Sequence variants of a nanobody against hydroxymethylglutaryl-CoA reductase

The surface this nanobody covers takes in the target's N-terminus and the helix that follows, a loop rich in small and aliphatic side chains, and neighbouring strands and loops that carry acidic residues and a tyrosine. The target is hydroxymethylglutaryl-CoA reductase from Desulfurococcaceae, possibly just one domain of it, and the binder is a 118-residue VHH.

Target sequence: MSVPAIILRRLYVKKSLKNNETGFQFSLKNVLADASLSKPLEITIDDKPVPLDKITLESDSKTILNKDISDTNPVDFALNTLVTIRIEGIRLEPGEHKIVISAVSKEYGPIKFDIKDVVS

Starting binder sequence: QVQLVESGGGLVQPGGSLRLSCAASGFNIRNYVMTWVRQAPGKGPEWIAVIFRREPPQRTDSTKGRFTISRDNAKNTLYLQMTSLKPEDTALYYCAKFGRNGEPTMYRGPGTQVTVSS

A model of the two together, with the target as the first chain:
């Protein structure tokens, strides 16, 4: 049984979409259940895919390269954990943007959801 | 031992209302994300509603606001308030909890049948 997008959208931290010194970022907080990511995240911004190696995950003073996530190097996303997704090399124009996030969890299989937020 | 027992289903006319209950034992529902799922004959399971920890009652997008999920932590019970029922709401309704700390990913009850017919 796959978790529907309407539930997965609850992970997104509202108003967390912002530009930074190297690109842009947004945050997810795991309010659902413990999970372990087993493949690199796939992200699109305004229908344009982000290269997998331009994505970095930051949590609890740990920095994880998205391209290194695998079955043998999984990333734990425990309940109540905040993860900031940083994307290098893309600066967002002011206004609303659409982000599609795809991941693979060992526990829940493929997950996919989209969000819209305004750059703050 | 974890147990979920649904009740409150039955036969109802179109436009009617029902309140489903899900009594939980073996865990405290306040610590879990809880959900209602329905399964109509010949169809796959359909997620109806979710309530996250510490959330107030929530109307459901999947039913265009006709159903409301809520919980009573003191009674350890999850509810689904159903209104403006339609024949397409006919299904087996069951509650489920998401797993934590090495528990099974999902645990569900046996369900309660809702039949909307004249």
């Amino acid at each position: 049984m796959s978790v529907p997008a309407i539930i997965l959208r609850r992970l997104y931290v509202k108003k967390s979409l912002k530009n930074n010194e190297t690109g842009f970022q947004f945050s997810l907080k795991n309010v659902l259940a413990d999970a372990s990511l087993s493949k690199p995240l796939e992200i699109t911004i305004d229908d344009k895919p982000v290269p997998l190696d331009k994505i970095t995950l930051e949590s609890d003073s740990k920095t994880i390269l998205n391209k290194d996530i695998s079955d043998t190097n999984p990333v734990d996303f425990a309940l109540n954990t905040l993860v900031t997704i940083r994307i290098e090399g893309i600066r967002l124009e002011p206004g609303e943007h659409k982000i599609v996030i795809s991941a693979v969890s060992k526990e829940y299989g493929p997950i996919k959801f989209d969000i819209k937020d305004v750059v703050s | 031992q974890v147990q979920l027992v649904e009740s409150g289903g039955g036969l109802v006319q179109p436009g009617g209302s029902l309140r489903l209950s899900c009594a939980a034992s073996g865990f405290n529902i306040r610590n879990y994300v809880m959900t209602w799922v329905r399964q109509a004959p010949g169809k796959g399971p359909e997620w109806i509603a979710v309530i996250f920890r510490r959330e107030p009652p929530q109307r459901t997008d999947s039913t265009k606001g006709r159903f409301t999920i809520s919980r009573d932590n003191a009674k350890n019970t999850l509810y689904l308030q159903m209104t403006s029922l339609k024949p397409e709401d006919t299904a087996l309704y069951y509650c489920a909890k998401f797993g934590r700390n090495g528990e099974p990913t999902m645990y569900r009850g046996p369900g309660t049948q809702v039949t909307v017919s004249s």

Every structure and outcome here is computed, and none rests on a binding measurement. Residues are numbered sequentially along each chain, without an antibody numbering scheme.

In the starting model, the binder's framework residues V37, P45 and W47 cover the target's N-terminus. CDR2 lies against target I7, R10, V31, L32, L79 and N80, CDR1 touches L32, and CDR3 reaches L32, D34, L79 and Y108. Each trial mutates the best design so far, called the baseline, and is compared with it.

The first trial is F52V/F98L/G99R. Binder F52 rests on target R10, V31 and L32, binder F98 on L32 and Y108, and binder G99 only grazes A33, D34 and Y108. Do these mutations damage the interface? Yes, predicted binding suffers, and the starting design remains the baseline. The variant cannot be placed reliably on the target. Losing two aromatic rings around target L32 could be the reason, but the three mutations cannot be judged separately here.

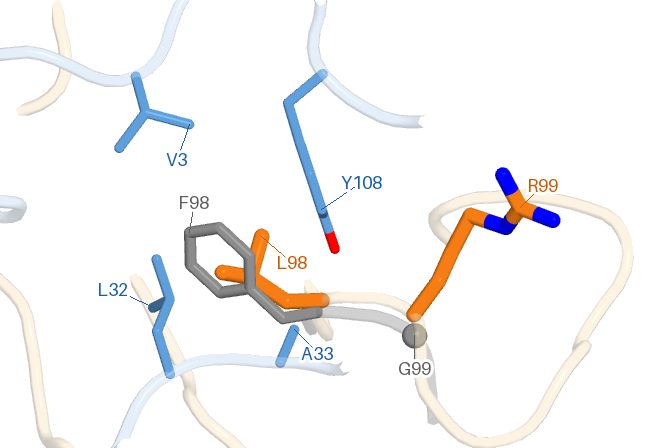
G99R and F98L, laid onto the earlier design's pose near target V3, L32, A33 and Y108, with old side chains gray, new ones orange and target residues blue. Dashes in these pictures mark polar contacts in a single prediction; the description keeps to bonds found in a majority of the models.

Binder T105, in CDR3, lies against target Y108. Does T105P gain or lose affinity? It gains predicted affinity and becomes the baseline. The proline touches both E107 and Y108 of the target and makes a backbone hydrogen bond to Y108. Elsewhere, binder W47 picks up target V3, and binder F98 picks up target A33. Proline restricts the backbone, so it may hold CDR3 in a shape that fits this surface.

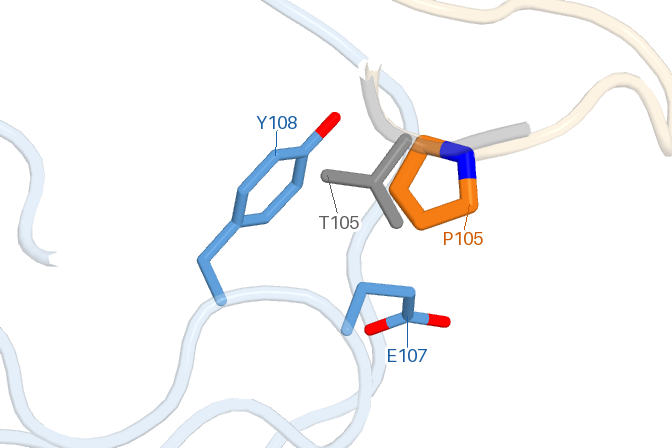
T105P beside target E107 and Y108.

Binder V33 touches target L32, binder E55 forms a salt bridge with target R10, and binder R100 leans on target L79. Is V33Y/E55R/R100Y an improvement? No, it is a large predicted regression, and no dependable pose emerges. E55R puts a positive charge near the target's arginine, and the tyrosines may be hard to accommodate, though any of the three could be responsible.

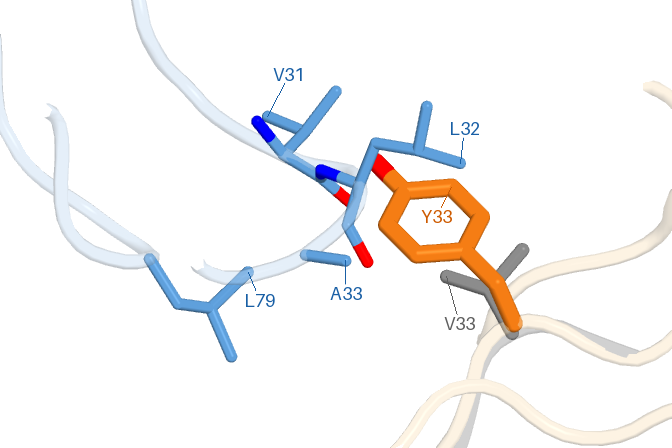
V33Y, laid onto the earlier design's pose, with target V31, L32, A33 and L79.

In the baseline, binder F52 contacts target I7, R10, V31 and L32, binder E55 pairs with R10, and binder P105 sits on E107 and Y108. Would F52D/E55Y/P105I bind more weakly or more strongly? Much more weakly, by prediction, and its placement is uncertain. It puts a charge on a largely nonpolar patch, removes a salt bridge and gives up the proline, so the cost may be shared.

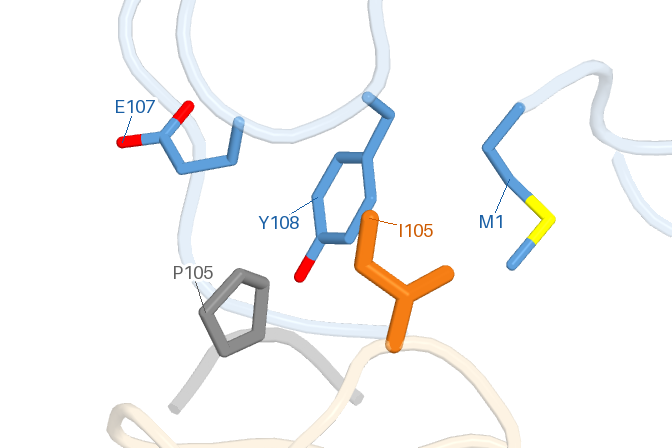
P105I with target M1, E107 and Y108.

The ring of binder F98 spans target L32, A33 and Y108. Does F98I alone harm the interface? Yes, modelled binding suffers badly, so phenylalanine stays. There is no trustworthy pose to inspect, but a shorter, branched side chain probably cannot bridge the two target loops as the flat ring does.

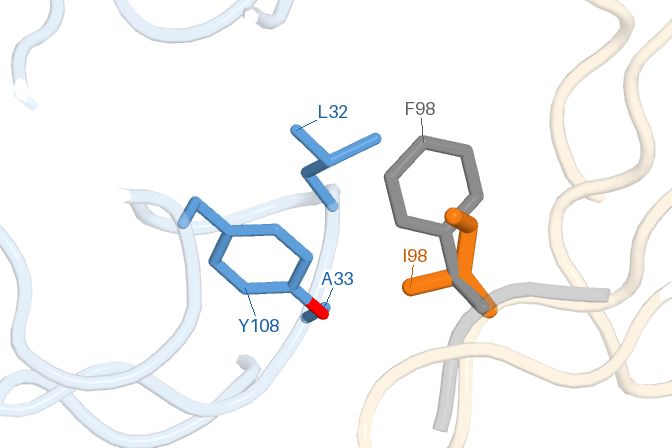
F98I, laid onto the earlier design's pose, with target L32, A33 and Y108.

Binder N101 meets the target through a backbone hydrogen bond to D34. Does N101R raise or lower affinity? It raises predicted affinity greatly and joins T105P in the baseline. Arginine keeps the backbone bond, lies along target D34 and forms a salt bridge with target D76. A long, positive side chain seems to suit this acidic patch, reaching a partner that asparagine does not.

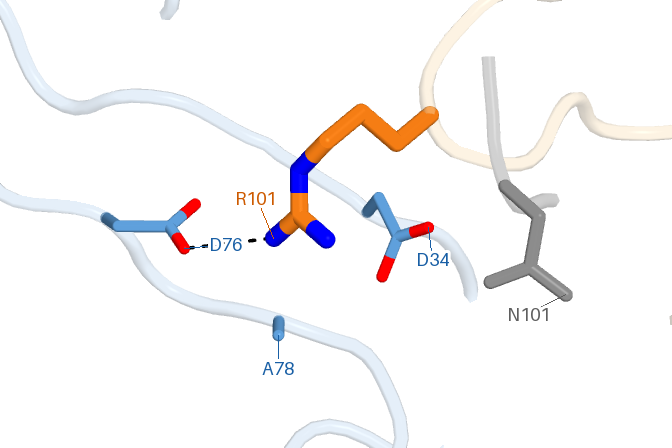
N101R with target D34, D76 and A78.

Binder R101 now engages target D34 and D76. Does R101K improve binding? No, predicted binding is neither better nor worse, and the baseline keeps arginine. Lysine reproduces the backbone bond, the packing and the salt bridge, which suggests that reach and positive charge matter more than the particular charged group.

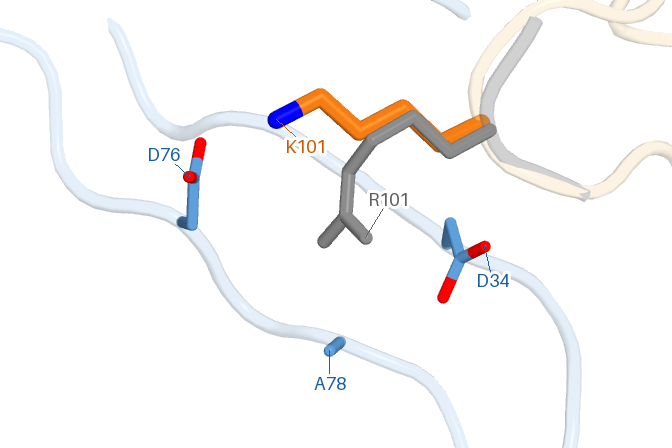
R101K with target D34, D76 and A78.

The next trial is V33R/F52L/R101K. Binder V33 and F52 both touch target L32, F52 also covers target R10 and V31, and binder R101 holds the two aspartates. Is the variant a weaker or a stronger binder? It is expected to be far weaker, and it has no reliable pose. Since R101K alone is neutral, suspicion falls on the bulky charge at position 33, the lost ring at 52, or both.

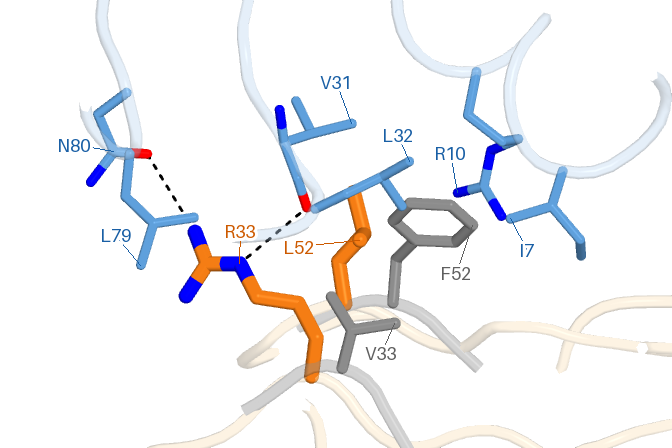
V33R and F52L with target I7, R10, V31, L32, L79 and N80.

Binder M106 has no consistent contact with the target. Does M106F damage the interface? No, predicted binding holds at about the same level, and the baseline is unchanged. The phenylalanine only brushes target M1, so it probably buries too little surface to matter.

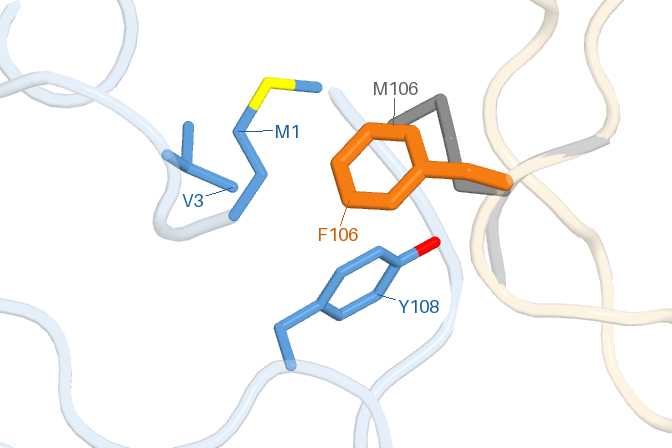
M106F with target M1, V3 and Y108.

F52Y adds a hydroxyl to the binder ring that rests on target R10, V31 and L32. Does it gain or lose affinity? Neither, as computed affinity is conserved, and phenylalanine stays. Tyrosine still lies on target R10 and V31 and makes a hydrogen bond to the backbone of I7, but no longer touches L32. The ring apparently does much the same job, with the new bond perhaps offsetting the lost contact.

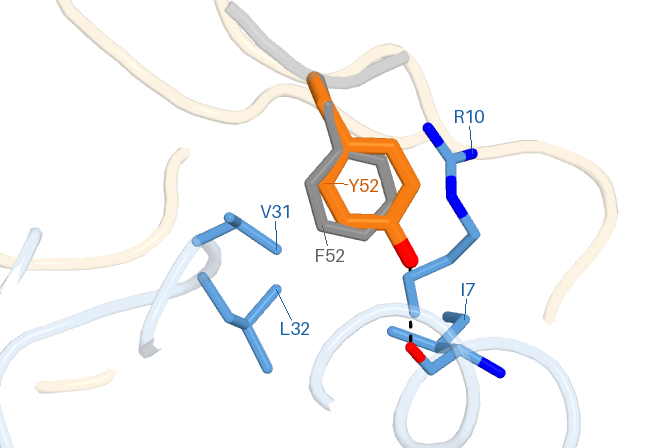
F52Y with target I7, R10, V31 and L32.

In the current baseline, binder G99 makes a backbone hydrogen bond to target Y108. Is G99R on its own an improvement? No, the prediction is about level, and glycine is retained. Arginine keeps that bond, adds hydrogen bonds to the backbone of target D34, lies against E107 and Y108, and forms a salt bridge with E107. Binder F98 also gains target V3. These added contacts do not explain the flat result, though the cost of desolvating and ordering an arginine might cancel them.

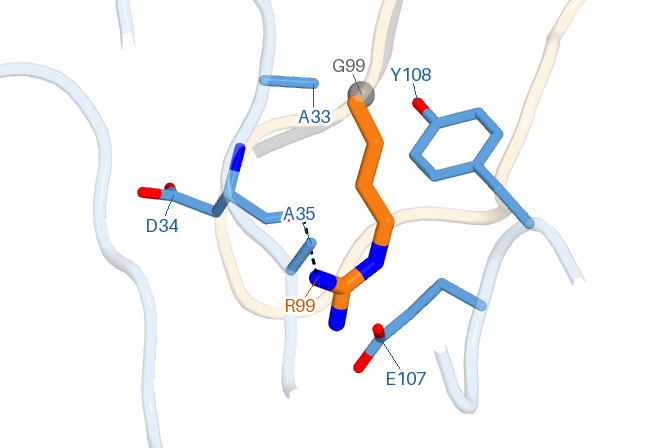
G99R with target A33, D34, A35, E107 and Y108.

F52E puts an acid where the binder's ring covers target R10, V31 and L32. Would binding be weaker or stronger? Far weaker, the prediction says. Glutamate forms a salt bridge with target R10 and still touches V31, while binder V50 gains contact with R10 and binder R100 pairs with target D34. However, binder positions 52 and 98 both lose target L32, binder R53 loses its hydrogen bond to N80, and binder R101 no longer lies along D34. New charge pairs seem a poor substitute for the packing that an aromatic ring supports.

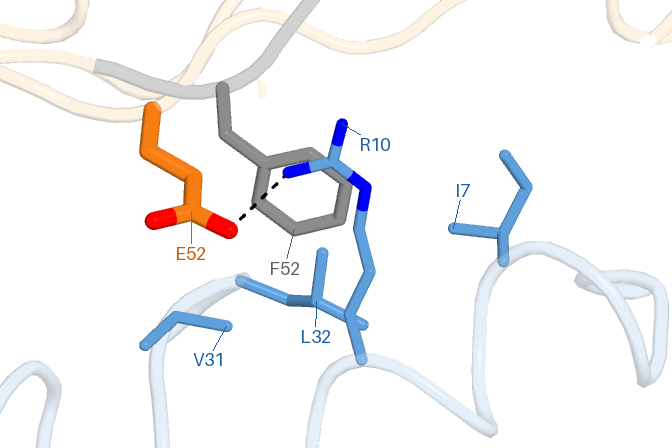
F52E with target I7, R10, V31 and L32.

Binder Q58 and M106 make no lasting contact with the target, while R101 engages target D34 and D76. Does Q58L/R101K/M106L hurt the interface? No, it benefits predicted binding, and all three mutations enter the baseline. L58 settles on I6, I7 and R10 of the target helix, K101 keeps the arginine's contacts, and L106 just grazes target M1.

Nearby contacts shift as well. The backbones of binder P56 and P57 form hydrogen bonds to target R10, and binder E55 trades its R10 salt bridge for contact with V31. Binder F52 loses target L32, and binder R53 loses its bond to N80. Nonpolar packing on the helix is a plausible source of the gain, but neither Q58L nor M106L is tested alone, so the credit stays with the combination.

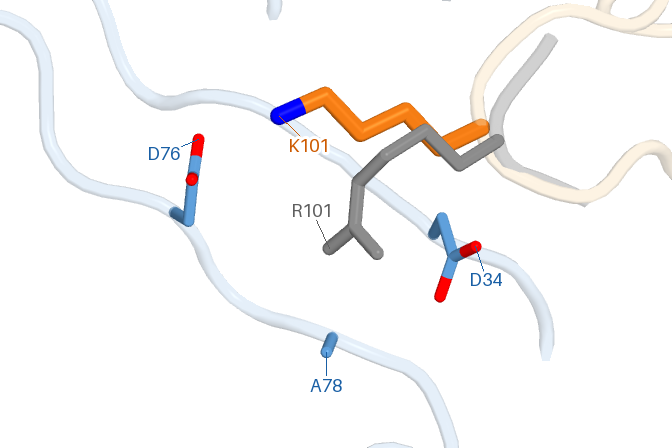
R101K with target D34, D76 and A78.

Binder L58 now lies across target I6, I7 and R10. Does L58D gain or lose affinity? It loses predicted affinity, so leucine stays. Aspartate touches target R10 and forms a salt bridge with it, but leaves both isoleucines. Binder E55 also loses target V31, and binder P57 its backbone bond to R10. Covering the helix's nonpolar face appears to be worth more than pairing with its charge.

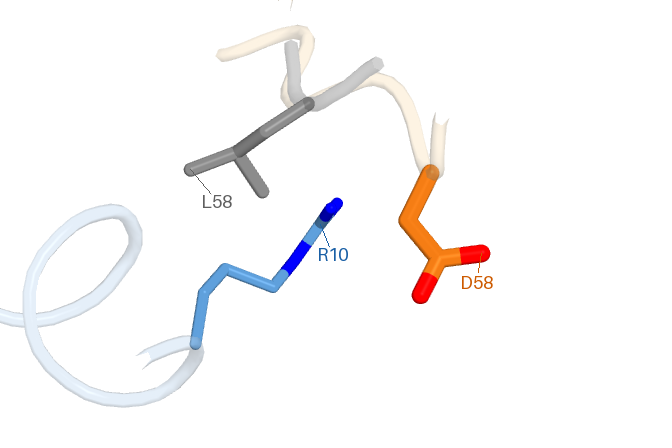
L58D beside target R10, with the old binder laid onto the new pose.

Binder V33, in CDR1, rests on target L32. Does V33S represent an improvement? No, modelled binding is much the same, and valine is kept. Serine still touches target L32 and makes hydrogen bonds to the backbone of V31 and L32, while binder F52 regains L32. Small size may matter more than polarity here, which would fit the poor showing of the combinations containing V33Y or V33R.

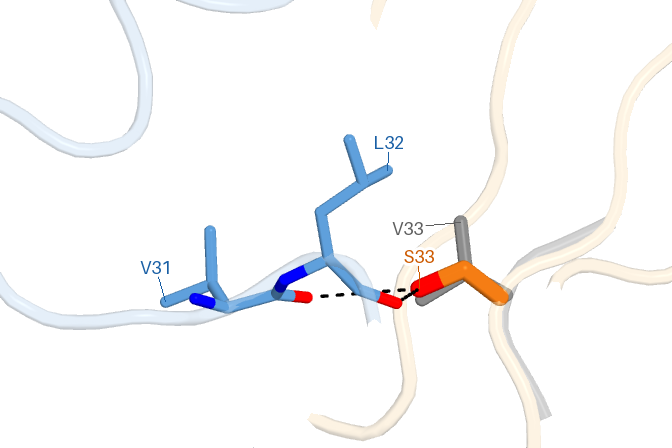
V33S with target V31 and L32.

F98I is tried again on the present baseline, where binder F98 still spans target L32, A33 and Y108. Would it bind more weakly or more strongly in this setting? More weakly, by prediction, and it is set aside. This time there is a pose to read, in which isoleucine keeps only target A33 and binder R100 loses its contact with target D34. That supports the inference that the ring is what links L32 to Y108.

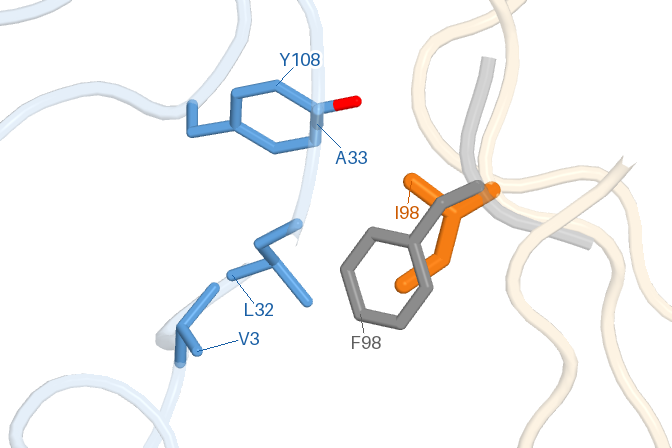
F98I with target V3, L32, A33 and Y108.

The best design overall is Q58L/N101K/T105P/M106L relative to the start. It is predicted to bind far better than the starting design, and its interface is modelled with confidence.

Final binder sequence: QVQLVESGGGLVQPGGSLRLSCAASGFNIRNYVMTWVRQAPGKGPEWIAVIFRREPPLRTDSTKGRFTISRDNAKNTLYLQMTSLKPEDTALYYCAKFGRKGEPPLYRGPGTQVTVSS

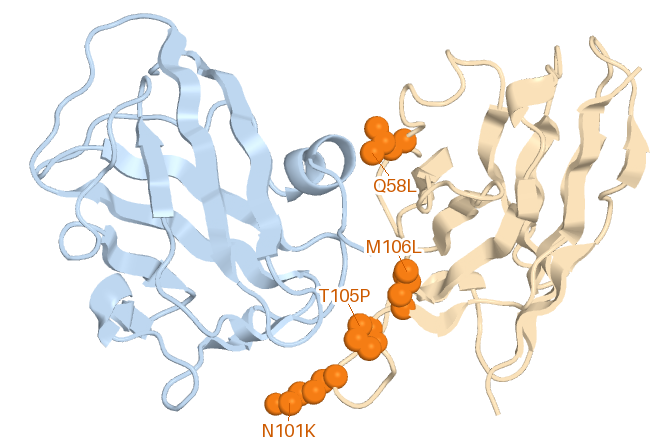
The whole final complex, with the target pale blue, the binder pale orange and the side chains that differ from the start as orange spheres.

The predictions favor a binder that covers this target's nonpolar patches and places a positive charge by its two aspartates. In CDR3, that means phenylalanine at 98 across target L32, A33 and Y108, arginine or lysine at 101 against D34 and D76, and proline at 105 on E107 and Y108. In CDR2, it means phenylalanine or tyrosine at 52 over target R10 and V31, and leucine at 58 on I6 and I7. Binder position 33 accepts a small residue, valine or serine. Binder W47 covers the target's N-terminus in the models, although no trial tests it, and the single mutations at binder positions 99 and 106 make little difference.

The predictions disfavor trading the ring at 98 for a branched aliphatic side chain, and placing an acid at 52 or 58, even though either can pair with target R10. Large residues at 33 and aliphatic ones at 52 also look risky, though that evidence comes only from combined mutations.